The target is an HTH araC/xylS-type domain-containing protein from Oceanicoccus sagamiensis.

Target sequence: MLFFIYQKITMTPMTYQQKVKSAIGSTLDFNSLPSQEAVARQLHMSARTLTRRLRAENTSFKQVLDLYIEQMIMPLIDDCQYGIEDVARRSGYATKESFTHAFYRWKGVTPTEYRRRIMLAATG

Starting minibinder: DEEKEEEIKIYTEQIKKLDKKAKKLKKELKEAKKKGGSKKKYKFIAFFLNFANFKKYEVQLYLAIALQ

Here is the predicted structure of the unmutated complex.
């Protein structure tokens, strides 16, 4: 896996998905979600152009942002020492309800049920 | 070549922002530990500091490739 990622980076240009992910990471305040306009501005293009480029890669700004937030948050959820409400507050979503909807989109269950399933799997 | 130079500028700006973010989080971590705050609170700050440093490393790799 890592070898193929490295080889891809060294032999081909970055995809616009990767450029957006990098830009989100550099602009994301852990208390708020970046706008597509702000990210497009960082990449020196219009939001319209960015939308077109991402559609050519079969994705969207919303989808890339959603995956990025999931990647940032899931380690905190998987490590049961962090309270779900505390993680939700740091997710960049304005409300716990918005966070719960996003989490359901990612995992198909609520954050509480997800942790229950982790605990069951760990006990065997 | 022009696209490559533009990428170098973008990555340089991103590294600068991430470095600033990491420095701010490191300062906040020191303040949280000094005041004897909840271990829970500074664990979050430490996590996000590590995350910011990881992202900076990732962009530094992109920059190194672009400079080849």
């Amino acid at each position: 896996m890592l070898f193929f990622i490295y080889q891809k980076i060294t032999m081909t240009p970055m995809t616009y998905q990767q450029k957006v992910k990098s830009a989100i990471g550099s602009t994301l305040d852990f208390n708020s979600l970046p706008s597509q306009e702000a990210v497009a501005r960082q990449l020196h293009m219009s939001a319209r152009t960015l939308t077109r480029r991402l559609r050519a890669e079969n994705t969207s700004f919303k989808q890339v942002l959603d995956l990025y937030i999931e990647q940032m948050i899931m380690p905190l959820i998987d490590d049961c020492q962090y309270g779900i409400e505390d993680v939700a507050r740091r997710s960049g979503y304005a409300t716990k309800e918005s966070f719960t909807h996003a989490f359901y989109r990612w995992k198909g269950v609520t954050p509480t049920e997800y942790r229950r399933r982790i605990m069951l799997a760990a006990t065997g | 070549d022009e696209e490559k130079e533009e990428e170098i500028k973008i990555y340089t700006e991103q590294i600068k922002k991430l470095d600033k973010k990491a420095k701010k989080l490191k300062k906040e971590l020191k303040e949280a530990k000094k005041k004897g705050g909840s271990k829970k609170k500074y664990k979050f700050i430490a996590f996000f500091l590590n995350f910011a440093n990881f992202k900076k490393y990732e962009v530094q790799l992109y920059l190194a490739i672009a400079l080849q």

Nothing here has been tested at the bench, so all structures and binding outcomes are model predictions.

The first mutant carries I10→F in the binder's first helix, where isoleucine rests against target L43. It is probably a neutral change for predicted binding. The ring keeps L43 and reaches target K19, but binder E6 loses target H44, which may offset the gain.

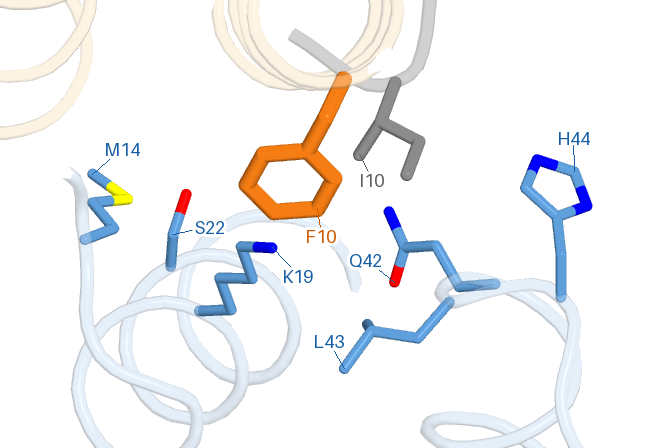
I10→F beside target K19, L43 and H44, with the old side chain gray, the new one orange and target residues blue. Each close-up shows one of several predicted models, with close polar atoms joined by dashes; some don't hold up in repeat predictions, and the text doesn't count them.

F51→V, in the second helix, replaces a ring lying against target F30, Y68 and M72. In the model, this seems to hurt binding badly. No reliable complex emerges, presumably because valine is too short to span this hydrophobic patch.

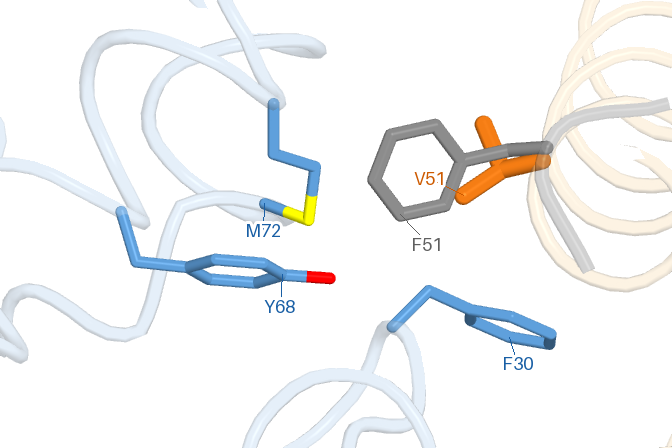
F51→V with target F30, Y68 and M72.

K21→A comes with V59→L. Binder K21 hydrogen-bonds to the backbone of target G25 and L28 and leans on F30, while V59 only grazes target S22. The predicted call is much worse, with no dependable pose. Losing lysine's backbone bonds is the likelier cause, though the replacements are not separated.

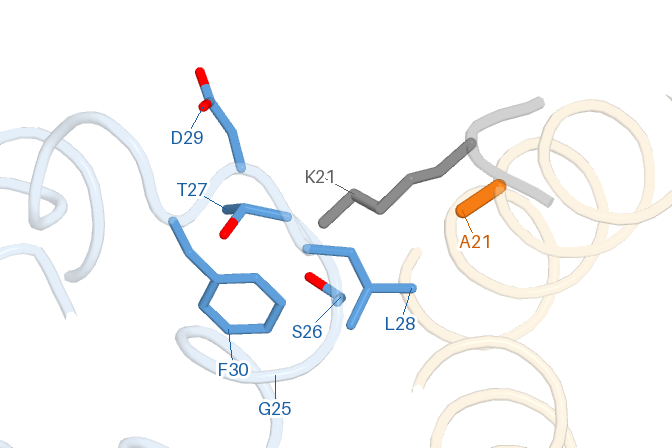
K21→A with target G25, L28 and F30.

K17→N and F44→Y come together. K17 brushes target S26, T27 and Q42; F44, on the second helix, nestles among target L76, Y82, D86, V87 and R90. Predicted binding trails that of the parent sequence, and the placement becomes uncertain. An added hydroxyl may fit poorly in that crowded site, but K17→N could also contribute.

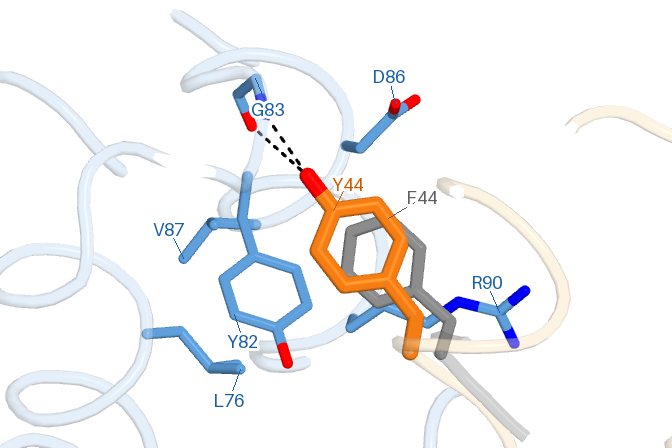
F44→Y among target L76, Y82, D86, V87 and R90.

E7→D and L18→F alter the first helix, where E7 forms a salt bridge with target K19 and L18 touches target S26. With both applied, binding is expected to go up, and this mutant becomes the parent sequence. D7 keeps the bridge, while F18 covers target G25 as well as S26. Glycine leaves room for a ring to lie close to the helix, which may help, although neither replacement is tested alone.

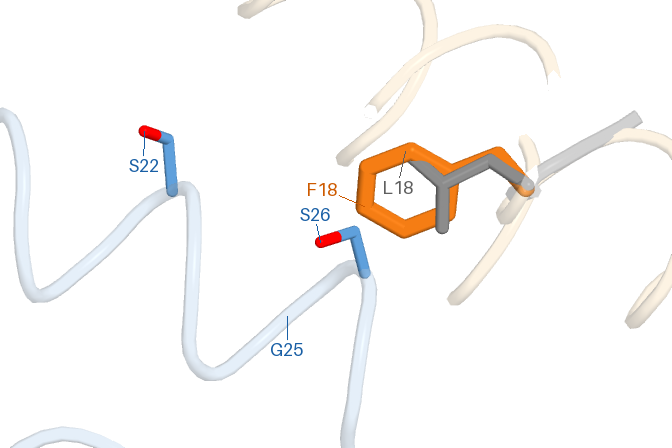
L18→F over target S22, G25 and S26.

E6→D and Q14→R both change hydrogen-bonding residues: E6 bonds to target H44, and Q14 to target S22 and Q42. The result is probably a far worse binder, which the model cannot place with confidence. Aspartate may fall short of H44, or arginine may be too bulky and too near the charge of target K19.

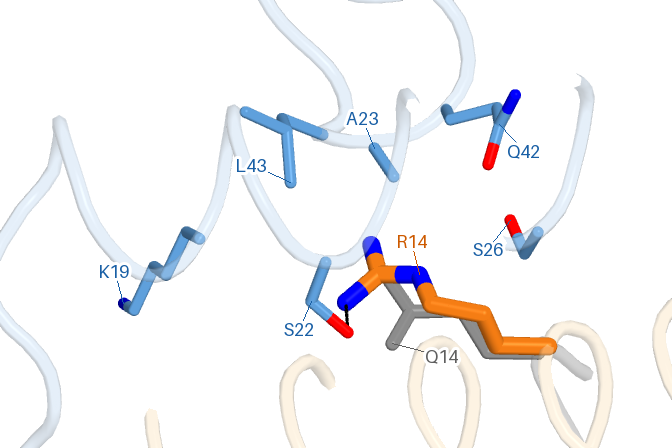
Q14→R with target K19, S22, S26 and Q42.

F48→N replaces a second-helix ring that meets target F30, M72, L76 and R90. This seems to hurt predicted binding. Asparagine retains only F30, suggesting that a small polar group leaves this largely hydrophobic site underfilled.

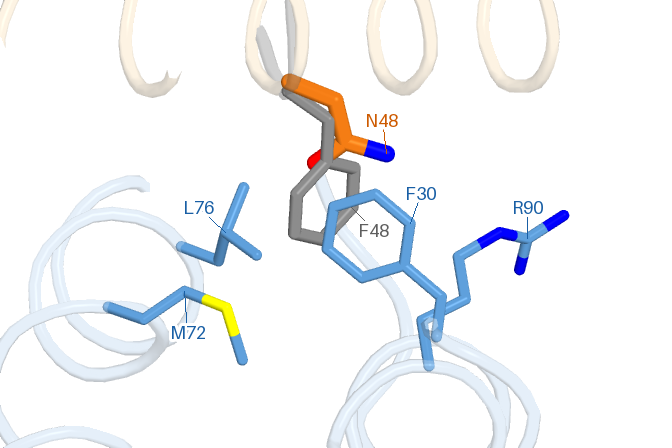
F48→N with target F30, M72, L76 and R90.

E3→A is paired with F18→V. In the parent sequence, E3 forms a salt bridge with target K19 and F18 lies over target G25 and S26. The computed verdict is much worse, and no trustworthy pose remains. The lost charge could matter, as could valine's short reach and weaker preference for helices.

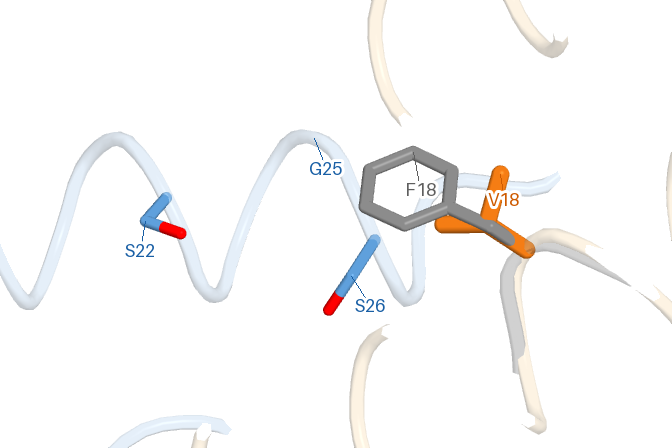
F18→V with target S22, G25 and S26.

Q68→V changes the binder's last residue, which has no lasting contact with the target. Predicted binding resembles that of the parent sequence. Valine finds no steady partner either, which likely explains the indifference.

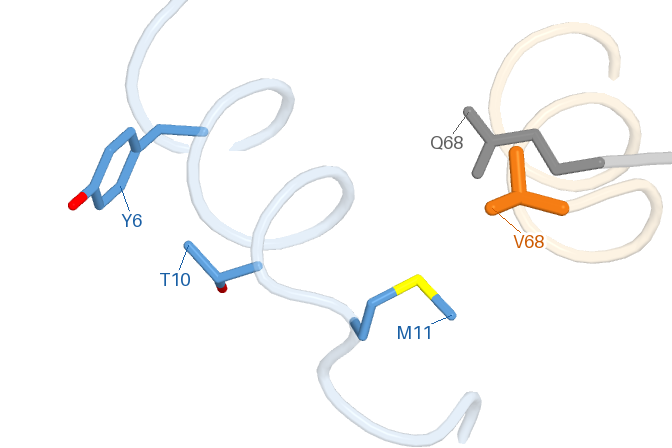
Q68→V with target Y6, T10 and M11.

F18→M swaps the ring over target G25 and S26 for a flexible chain. With it, binding is expected to stay flat, and F18 is kept. Methionine covers the same residues, so reach and nonpolar bulk may count for more than aromaticity.

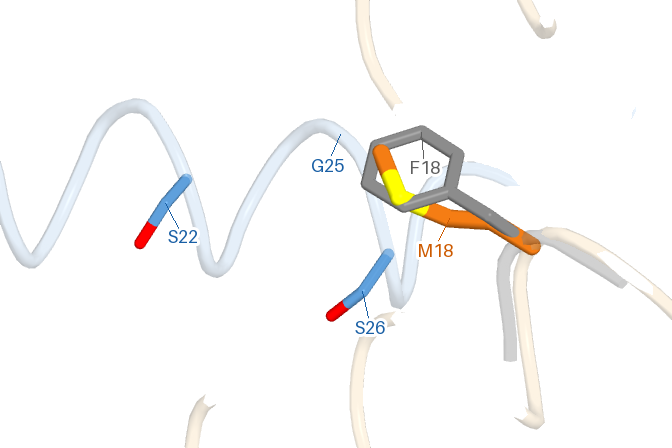
F18→M with target S22, G25 and S26.

K21→E comes with K40→R. Binder K21 bonds to the backbone of target G25 and L28, while K40, on the second helix, hardly meets target Q81. This mutant is probably a much worse binder in the model. R40 gains contacts with target Q81 and Y82 and a salt bridge to D86, but E21 only skims target L28 and F30. Glutamate cannot donate hydrogen bonds to backbone carbonyls, so both mutants at position 21 point to a need for lysine's donor, though neither isolates it.

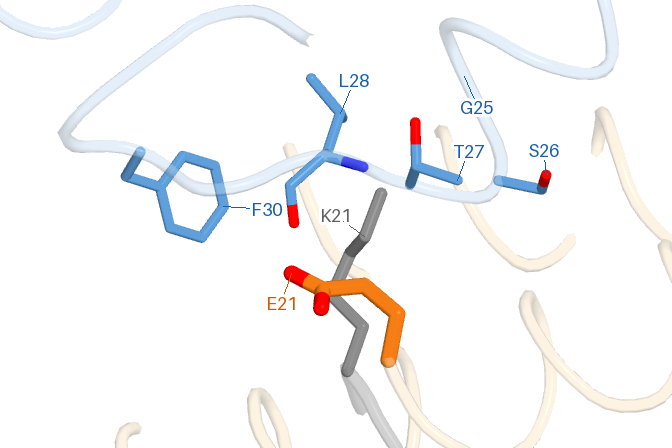
K21→E with target G25, L28 and F30.

D7→E and I10→A alter the salt bridge to target K19 and the packing against target L43 and H44, respectively. They seem to hurt predicted binding severely, leaving no credible complex. Since glutamate made the same bridge in the starting design, suspicion falls on the hydrophobic contact that alanine gives up.

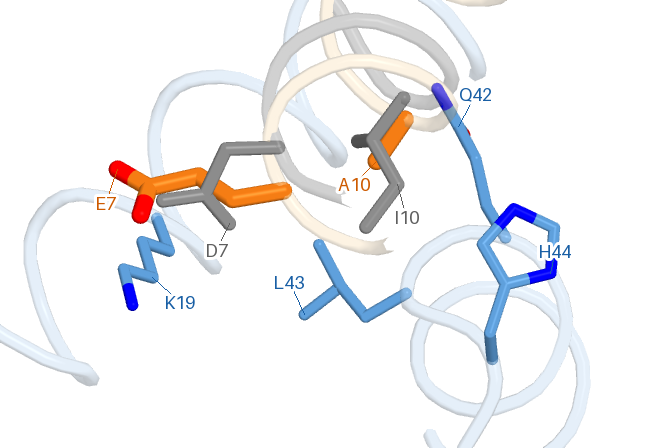
I10→A and D7→E with target K19, L43 and H44.

E3→A now appears alone, again removing a partner of target K19. The predicted call is no difference, and the parent sequence stays. A3 makes no steady contact, so this bridge looks dispensable, and F18→V probably drove the earlier paired loss.

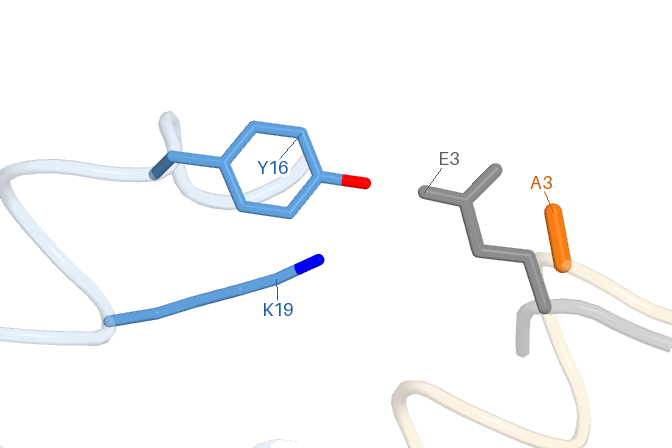
E3→A with target Y16 and K19.

Q14→L puts a nonpolar side chain where glutamine hydrogen-bonds to target S22 and Q42. Predicted binding surpasses that of the parent sequence, and the replacement is carried forward. Leucine settles against target S22 and A23, and burying this small surface may be worth more than the polar bonds. Binder K9 and E13 also pick up target H44, but they do so in the neutral E3→A mutant too.

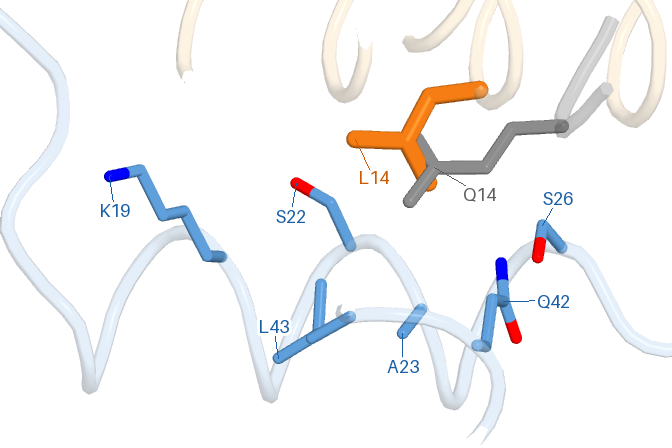
Q14→L with target S22, A23 and Q42.

F47→H changes a second-helix ring that rests on target M72, P75 and L76. Binding is expected to go up with this replacement, which joins the parent sequence. Histidine keeps P75 and L76 and hydrogen-bonds to the backbone of M72. Proline cannot donate the usual helical hydrogen bond, so P75 may leave a nearby carbonyl available to the ring.

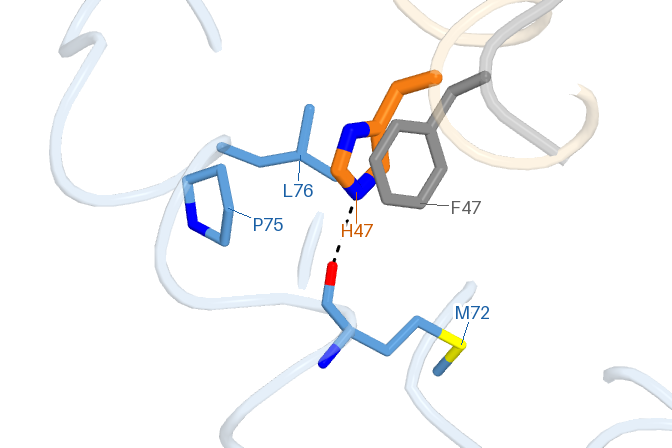
F47→H with target M72, P75 and L76.

Y62→Q, late in the second helix, replaces a tyrosine that covers target P13 and M14 and bonds to Q18. It is probably neutral for predicted binding and is not kept. Glutamine holds on to M14 and bonds to the backbone of target T10 and T12, apparently an even trade.

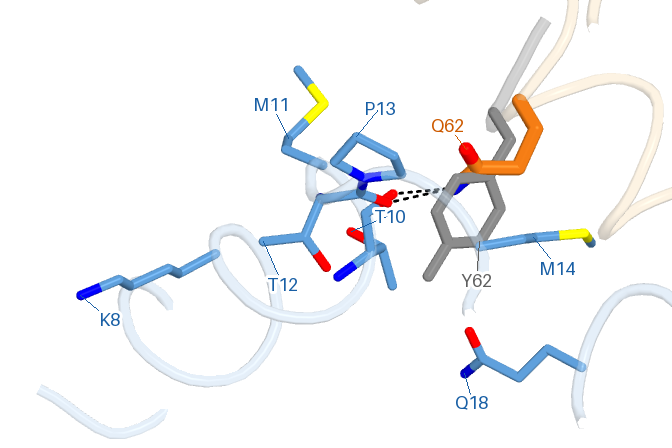
Y62→Q with target T10, T12, P13, M14 and Q18.

K24→R changes a first-helix lysine that bonds to the backbone of target L28 and touches F30. In the model it seems not to matter for binding, so K24 stays. Arginine barely reaches L28; either the lost contacts are minor or a new salt bridge from binder K40 to target D86 compensates.

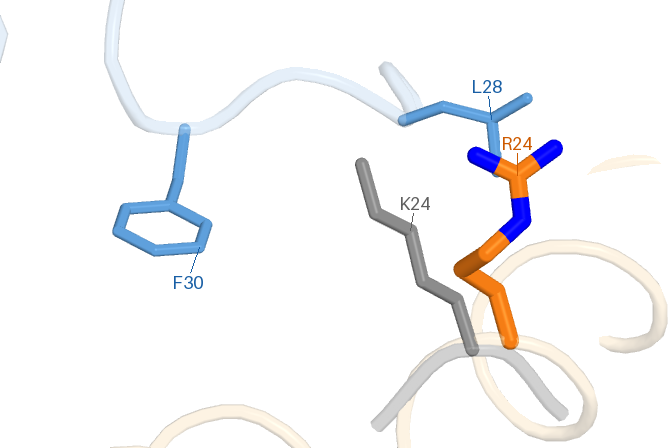
K24→R with target L28 and F30.

The best design combines E7→D, L18→F, Q14→L and F47→H. It has a confidently modelled interface and is predicted to bind far better than the starting design.

Final sequence: DEEKEEDIKIYTELIKKFDKKAKKLKKELKEAKKKGGSKKKYKFIAHFLNFANFKKYEVQLYLAIALQ

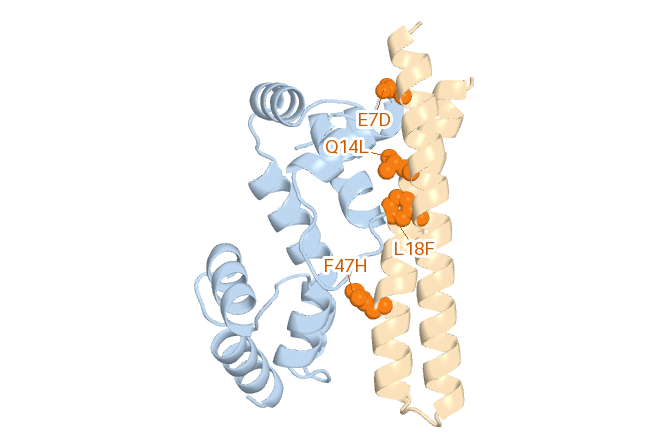
The whole final complex, with the target pale blue, the binder pale orange and side chains that differ from the start as orange spheres.

On the binder's second helix, the predictions favor phenylalanine at 48 and 51 against the target patch of F30, Y68, M72 and L76, and probably at 44 beside target Y82 and V87. Position 47 does better with histidine, which both packs and bonds to the target backbone.

Along the first helix, they favor isoleucine or phenylalanine at 10 against target L43, leucine at 14 against target S22 and A23, and phenylalanine or methionine at 18 over target G25 and S26. Lysine at 21 appears important for bonding to the target backbone around G25, and an acid at 7 pairs with target K19. Binder positions 3, 24, 62 and 68 tolerate the replacements tried.

The predictions argue most directly against small or polar side chains at 48 and 51 and against valine at 18. On the weaker evidence of paired replacements, they also disfavor alanine at 10, arginine at 14, alanine or glutamate at 21, and tyrosine at 44.